The starting design was a 119-residue nanobody aimed at a Fido domain-containing protein from Isoptericola, possibly just one domain of it.

Target sequence: MTAAVEYLRLTEVFAIIEYHRWEVRDVGLLDQTVQRPQAVVFGTELYPHLHAKAAALMDSFNRLHPLQDGNKRLSWLAVVIFYRKNGVRLVANVDDAEAFVMGVASDHRPLEDMASWFADHADPKV

Starting nanobody: QVKLQESGGGLVQPGGSLRLSCASSVPISRFDAMGWYRQAPGKQRELVAGITDVGRAEYADSVKGRFTISRDDAKNTVFLQMNSLTTEDTAVYYCNAFELIRGRVHKYWGQGTQVTVSS

This is the structural model for those sequences.
Amino acid sequence: MTAAVEYLRLTEVFAIIEYHRWEVRDVGLLDQTVQRPQAVVFGTELYPHLHAKAAALMDSFNRLHPLQDGNKRLSWLAVVIFYRKNGVRLVANVDDAEAFVMGVASDHRPLEDMASWFADHADPKV
Amino acid sequence: QVKLQESGGGLVQPGGSLRLSCASSVPISRFDAMGWYRQAPGKQRELVAGITDVGRAEYADSVKGRFTISRDDAKNTVFLQMNSLTTEDTAVYYCNAFELIRGRVHKYWGQGTQVTVSS
Repeated sequence: MTAAVEYLRLTEVFAIIEYHRWEVRDVGLLDQTVQRPQAVVFGTELYPHLHAKAAALMDSFNRLHPLQDGNKRLSWLAVVIFYRKNGVRLVANVDDAEAFVMGVASDHRPLEDMASWFADHADPKV
Repeated sequence: QVKLQESGGGLVQPGGSLRLSCASSVPISRFDAMGWYRQAPGKQRELVAGITDVGRAEYADSVKGRFTISRDDAKNTVFLQMNSLTTEDTAVYYCNAFELIRGRVHKYWGQGTQVTVSS
């Protein structure tokens, strides 16, 4: 049996935000963002795979804008940490990562496309 | 000035229970989140449980089903009920809190309380 997914928690996100001196715009939206990967509808996980969960996390930061500024940067950092908590490392150069996050923020990319990008850049592959 | 004071630690046998308290010098309704961290000798401090200002609780996988975090706003206190303790739960337990002031996150820590689970 595979280990349960370890999720990023609101109190951990507060610590990240405090360290980076980012400003929270809406704490309710921040909590909603952090909880999205765990969402269950009718008894079924809405995001059943690790990469889909990462996509949901990043998408929510960039759609809900819980911070005054730094939502794109936090969305990337949050996903990196989420993967690390689950034994996965994202491998991407700075320019590719930036282009990816900018595209997510501006184009509302389908979650499946985002999940595929994460899968291509995960080490080890899951 | 915000002060957090933990109590309720001690020595307990495996399988036993303890209840930790974290008393705040200010209303805990000010805090957007509170939580418990622990640090065992030679290990990094890790999150155990967190609770939001509306009462939603979160737990580390290692304590789910055994530990319960709760808050009592009238007593300005957050509790951690720890059941089915094992030697792996031996650590100093720290209370913390976060509040937003003009959107900026401020954090506070207690002094810690020792929990020792020994066979």

Residues are numbered sequentially along each chain, without an antibody scheme. All structures and binding changes here were computed, and none was measured.

The nanobody sat against a helical stretch of the target. Its D32 and A33 in CDR1, and F98, L100 and V105 in CDR3, gathered around the target's F14. CDR2 and the nearby framework reached the target's R9, D31 and Q35, while the binder's K107 formed a salt bridge with the target's E18. Each variant was built on the best design so far, the incumbent, and compared with it.

## Variant 1: R56G+V105I

R56G+V105I appeared to compromise predicted binding severely, and the complex could no longer be placed with confidence. In CDR2, R56 had formed a salt bridge with the target's D31 and a hydrogen bond with its Q35, and glycine can supply neither. Isoleucine only slightly enlarges V105, which lay against the target's F14, I17 and E18. Losing the arginine seemed the likelier cause.

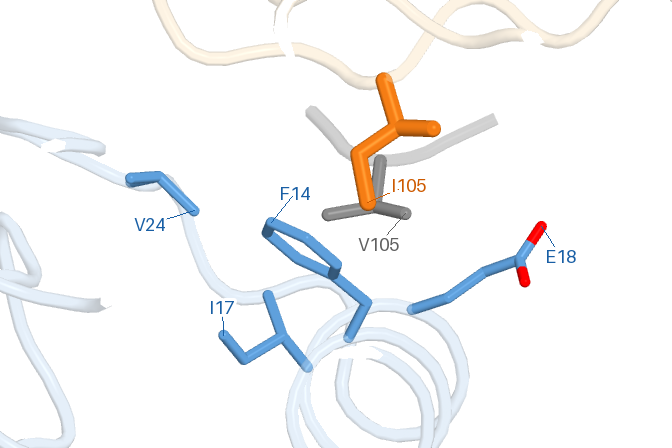
V105I beside the target's F14, I17, E18 and V24, with the old side chain gray, the new one orange and target residues blue. Throughout, dashed lines are the polar contacts of just the one model drawn; the text goes by what most predictions agree on, which may be fewer bonds.

## Variant 2: D32E+V105K

Introducing D32E+V105K greatly decreased predicted affinity and left no reliable pose. Glutamate lengthened the acidic side chain next to the target's F14. Lysine put a charge where valine had met the greasy F14 and I17, which may have been costly even with the target's E18 nearby.

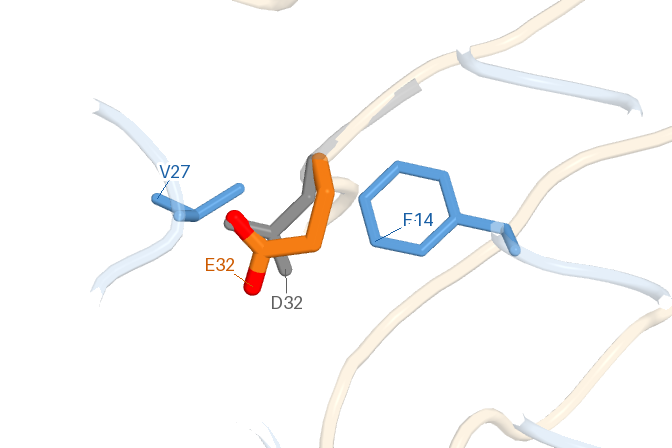
D32E overlaid on the earlier pose, near the target's F14 and V27.

## Variant 3: R56K+Y59G

R56K+Y59G sharply weakened modelled binding, and the binder's placement became uncertain. Lysine keeps arginine's charge but offers fewer hydrogen-bonding groups to the target's D31 and Q35. Y59 had bonded to the target's R9 through the backbone. Glycine could still do that, but its flexibility may have loosened this part of CDR2.

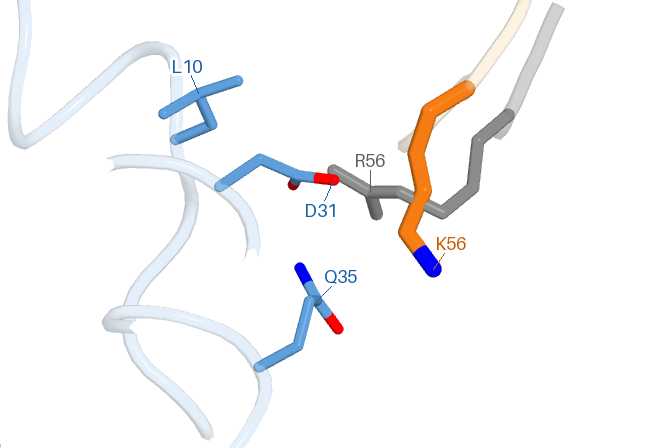
R56K with the target's L10, D31 and Q35.

## Variant 4: D53N+H106P

With D53N+H106P, the binder was expected to bind far less tightly, and no dependable pose emerged. Neither D53 in CDR2 nor H106 in CDR3 had touched the target consistently, so contacts do not explain the result. Proline restricts the backbone and might have distorted CDR3 between the interface residues V105 and K107.

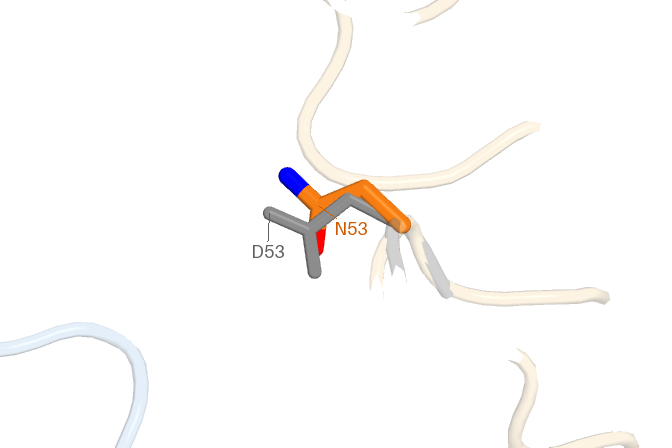
D53N overlaid on the earlier pose, with no target residue close enough to draw.

## Variant 5: G50P+L100F

Against the incumbent, G50P+L100F lowered predicted affinity steeply, leaving the binding mode unresolved. G50 in CDR2 had only grazed the target's T11, while L100 had nestled against its F14, V24 and V27. Proline could have strained the binder's backbone, or phenylalanine could have fitted poorly in that hydrophobic patch.

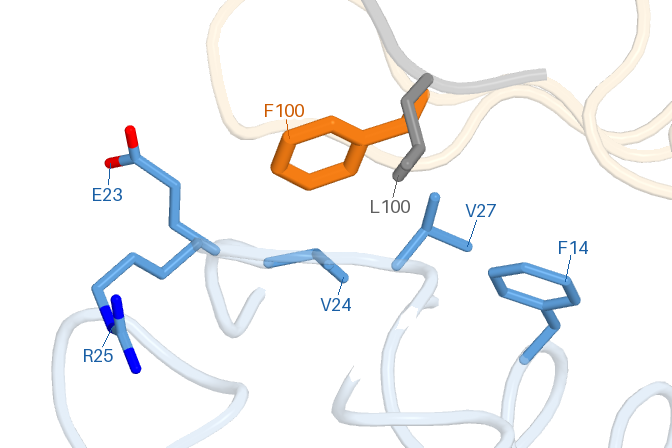
L100F overlaid on the earlier pose, among the target's F14, E23, V24, R25 and V27.

## Variant 6: E58Q+V105Y

E58Q+V105Y appeared to do major harm to predicted binding, again without a trustworthy pose. E58 in CDR2 had rested against the target's R9 and hydrogen-bonded to its Q35. Glutamine keeps the length but removes the negative charge beside that arginine. Tyrosine may also have been too bulky for valine's place by the target's F14 and I17.

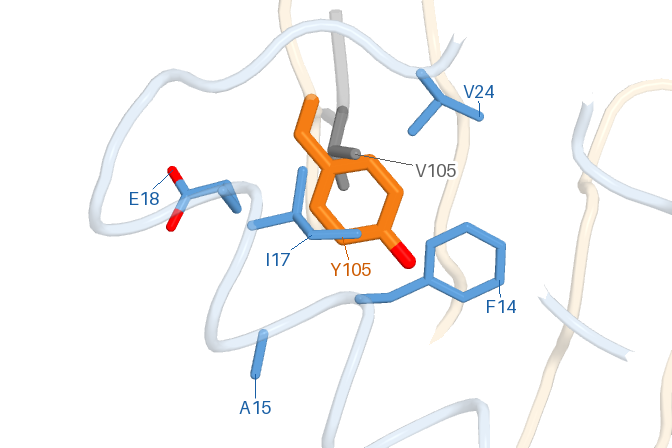
V105Y overlaid on the earlier pose, near the target's F14, A15, I17, E18 and V24.

## Variant 7: A33L

Introducing A33L greatly increased predicted affinity. Alanine had touched only the target's F14, whereas leucine reached L10 and T11 as well. Other binder residues gained contacts too: Y37 and L47 in the framework met the target's T11, and E58 met its L10. The larger hydrophobic side chain probably filled spare room and helped the surfaces settle together. This variant replaced the starting design as the incumbent.

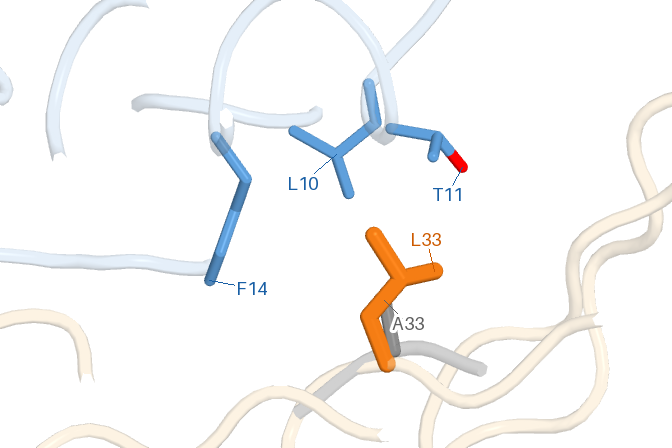
A33L with the target's L10, T11 and F14.

## Variant 8: T52Q+L100F

T52Q+L100F greatly weakened modelled binding, and no convincing pose remained. T52 in CDR2 had only brushed the target's L10 and D31, and glutamine brought a longer polar group there. This was another loss involving L100F, raising suspicion that a rigid ring suits the target's F14, V24 and V27 less well than leucine does.

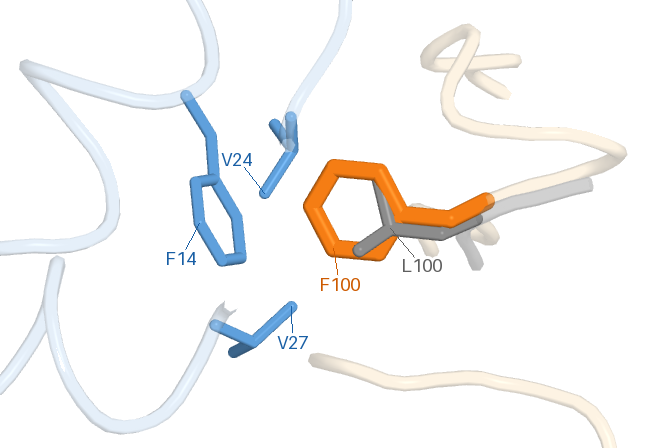
L100F with the target's F14, V24 and V27.

## Variant 9: R56K+L100Y

With R56K+L100Y, the binder was expected to bind much less tightly, and its position was uncertain. Tyrosine brought both a ring and a polar hydroxyl to leucine's hydrophobic patch, while lysine altered the link to the target's D31 and Q35. Either could have been responsible.

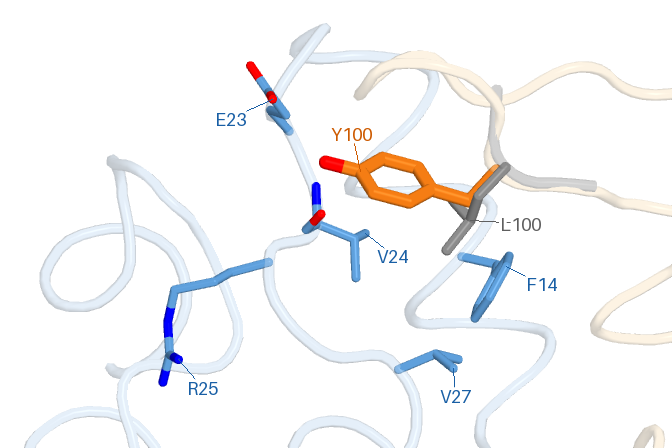
L100Y overlaid on the earlier pose, among the target's F14, E23, V24, R25 and V27.

## Variant 10: R104Y+V105I

Relative to the incumbent, R104Y+V105I raised predicted affinity. In CDR3, R104 had hydrogen-bonded to the backbone of the target's R21. Tyrosine instead lay along the target loop formed by R21, W22 and E23. Isoleucine kept valine's contacts with F14, I17 and E18 and added the target's V24. Both mutations broadened the packing, so either or both may have helped, and the pair was carried forward.

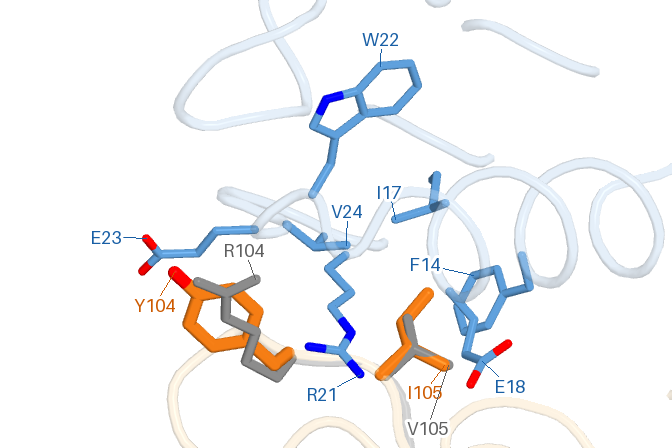
R104Y+V105I with the target's F14, I17, E18, R21, W22, E23 and V24.

## Variant 11: R56K

R56K on its own appeared to compromise predicted binding. Lysine preserved the salt bridge with the target's D31 but lost arginine's packing against Q35. Positive charge alone thus seemed insufficient here, and arginine's longer reach and flat end probably let it serve both target residues at once.

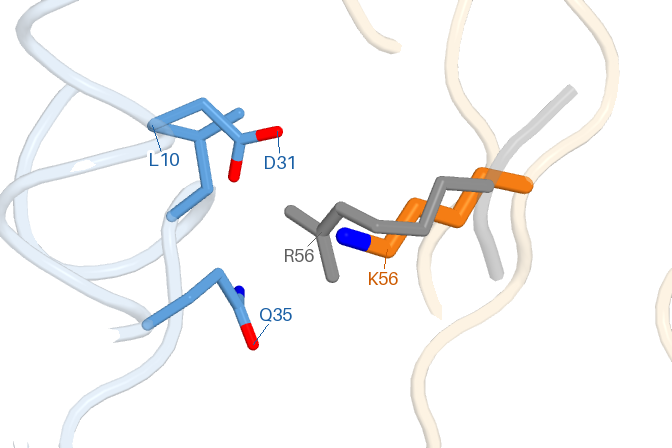
R56K beside the target's L10, D31 and Q35.

## Variant 12: E58D+Y104R

Introducing E58D+Y104R decreased predicted affinity. In the incumbent, E58 packed against the target's R9 and L10 and hydrogen-bonded to the backbone of L10 and T11, as well as to T11's side chain. The shorter aspartate kept only R9, now with a salt bridge. Arginine at 104 formed a salt bridge with the target's E23 but gave up the packing on R21 and W22. The new charge pairs apparently did not repay what was lost.

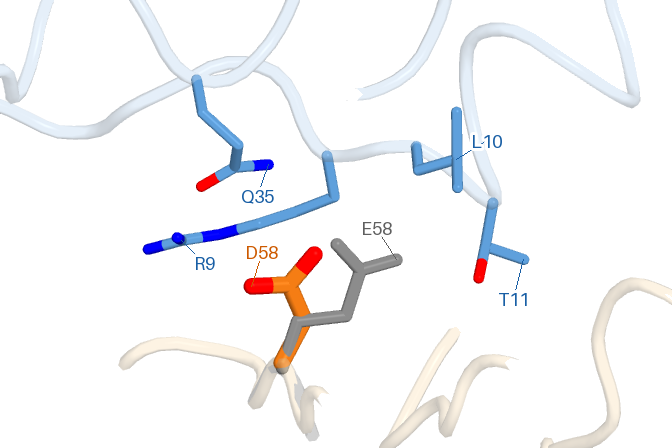
E58D with the target's R9, L10, T11 and Q35.

## Variant 13: D32Q+T52L

D32Q+T52L strengthened modelled binding. Glutamine kept aspartate's contact with the target's F14 while removing a charge beside that ring. Leucine turned threonine's glancing touch into proper packing against the target's L10. Both changes plausibly suit a hydrophobic surface, though their contributions could not be separated. This variant became the incumbent.

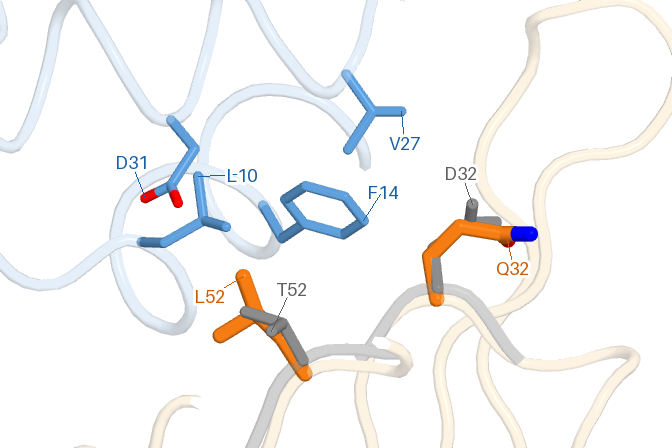
D32Q+T52L with the target's L10, F14, V27 and D31.

## Variant 14: E58K

With E58K, the binder was expected to bind far less tightly, and no pose could be trusted. Lysine cannot accept the hydrogen bonds that glutamate took from the backbone of the target's L10 and T11, and it brings a positive charge near the target's R9. As a lone mutation, it showed directly how sensitive the prediction was to this position.

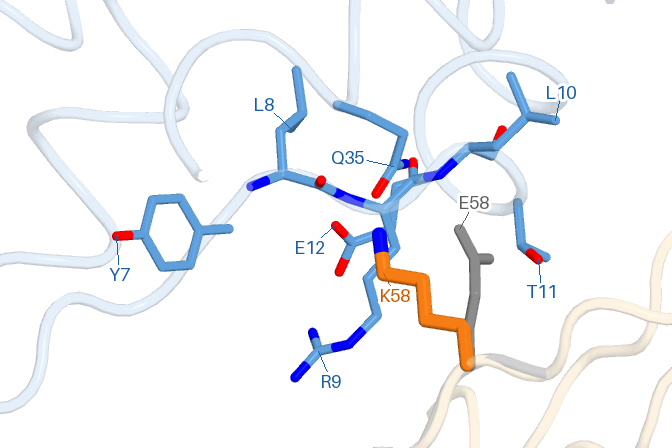
E58K overlaid on the earlier pose, near target residues including R9, L10, T11 and Q35.

## Variant 15: R56S+Y59E

Compared with the incumbent, R56S+Y59E lowered predicted affinity heavily. Serine, short and uncharged, lost both the salt bridge with the target's D31 and the packing on its Q35. Glutamate at 59 lost the backbone hydrogen bond to the target's R9 and hardly reached that residue, despite their opposite charges. CDR2 had given up its hold in both places.

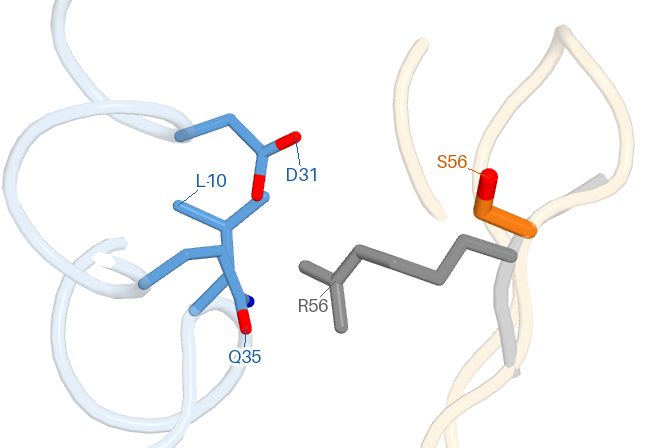
R56S with the target's L10, D31 and Q35.

## Variant 16: E58D+Y104R

E58D+Y104R, now made on the newer incumbent, appeared to compromise predicted binding severely. Aspartate again traded glutamate's hydrogen bonds for a salt bridge with the target's R9. Arginine merely packed against the target's E23, losing tyrosine's hydrogen bond to it and its contacts with R21 and W22. Elsewhere, the binder's L52 gained the target's D31 and its F98 lost A15. The absence of an E23 salt bridge this time may help explain the larger drop.

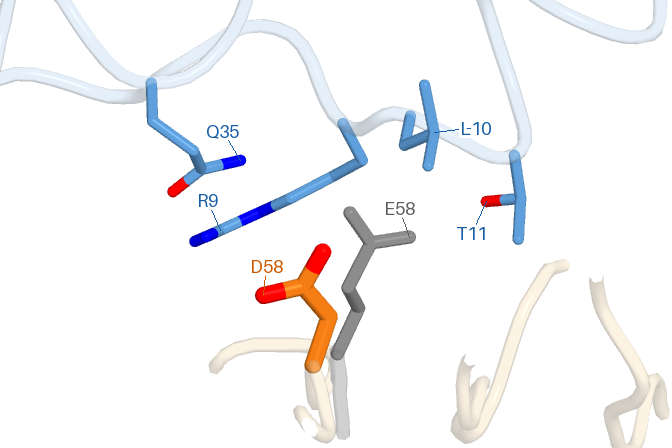
E58D beside the target's R9, L10, T11 and Q35.

## What this target wants

The best design was variant 13, which carried D32Q+A33L+T52L+R104Y+V105I. It had a confidently modelled interface and was predicted to bind far better than the start.

Final nanobody: QVKLQESGGGLVQPGGSLRLSCASSVPISRFQLMGWYRQAPGKQRELVAGILDVGRAEYADSVKGRFTISRDDAKNTVFLQMNSLTTEDTAVYYCNAFELIRGYIHKYWGQGTQVTVSS

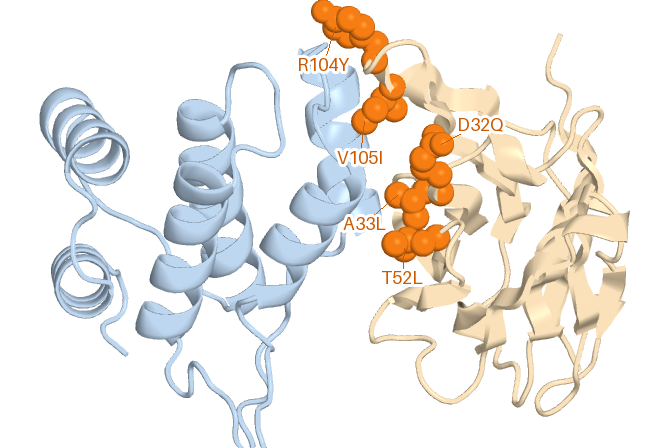
The final complex, with the target pale blue, the binder pale orange and side chains that differ from the start as orange spheres.

The predictions favor close hydrophobic packing around the target's L10, T11 and F14. Leucine at binder position 33 has the clearest support, since it helped on its own. L52, the neutral Q32, I105 and a tyrosine at 104 lying along the target's R21 to E23 loop are favored too, though each arrived as part of a pair. The binder's F98 and L100 complete the cluster around F14.

Around that cluster, the predictions favor specific polar side chains: arginine at 56 to span the target's D31 and Q35, and glutamate at 58 to reach the backbone of its L10 and T11. The best design also kept backbone bonds from Y59 and G103 to the target's R9 and V24, and the salt bridge from K107 to its E18.

Lysine at 56 or 58 is best avoided, as each lowered predicted binding by itself. Evidence from paired mutations also argues against other replacements at those positions, rings at 100, lysine or tyrosine at 105, glycine or glutamate at 59, and proline at 50 or 106. Variants that gained salt bridges while giving up packing and hydrogen bonds were predicted to bind less well.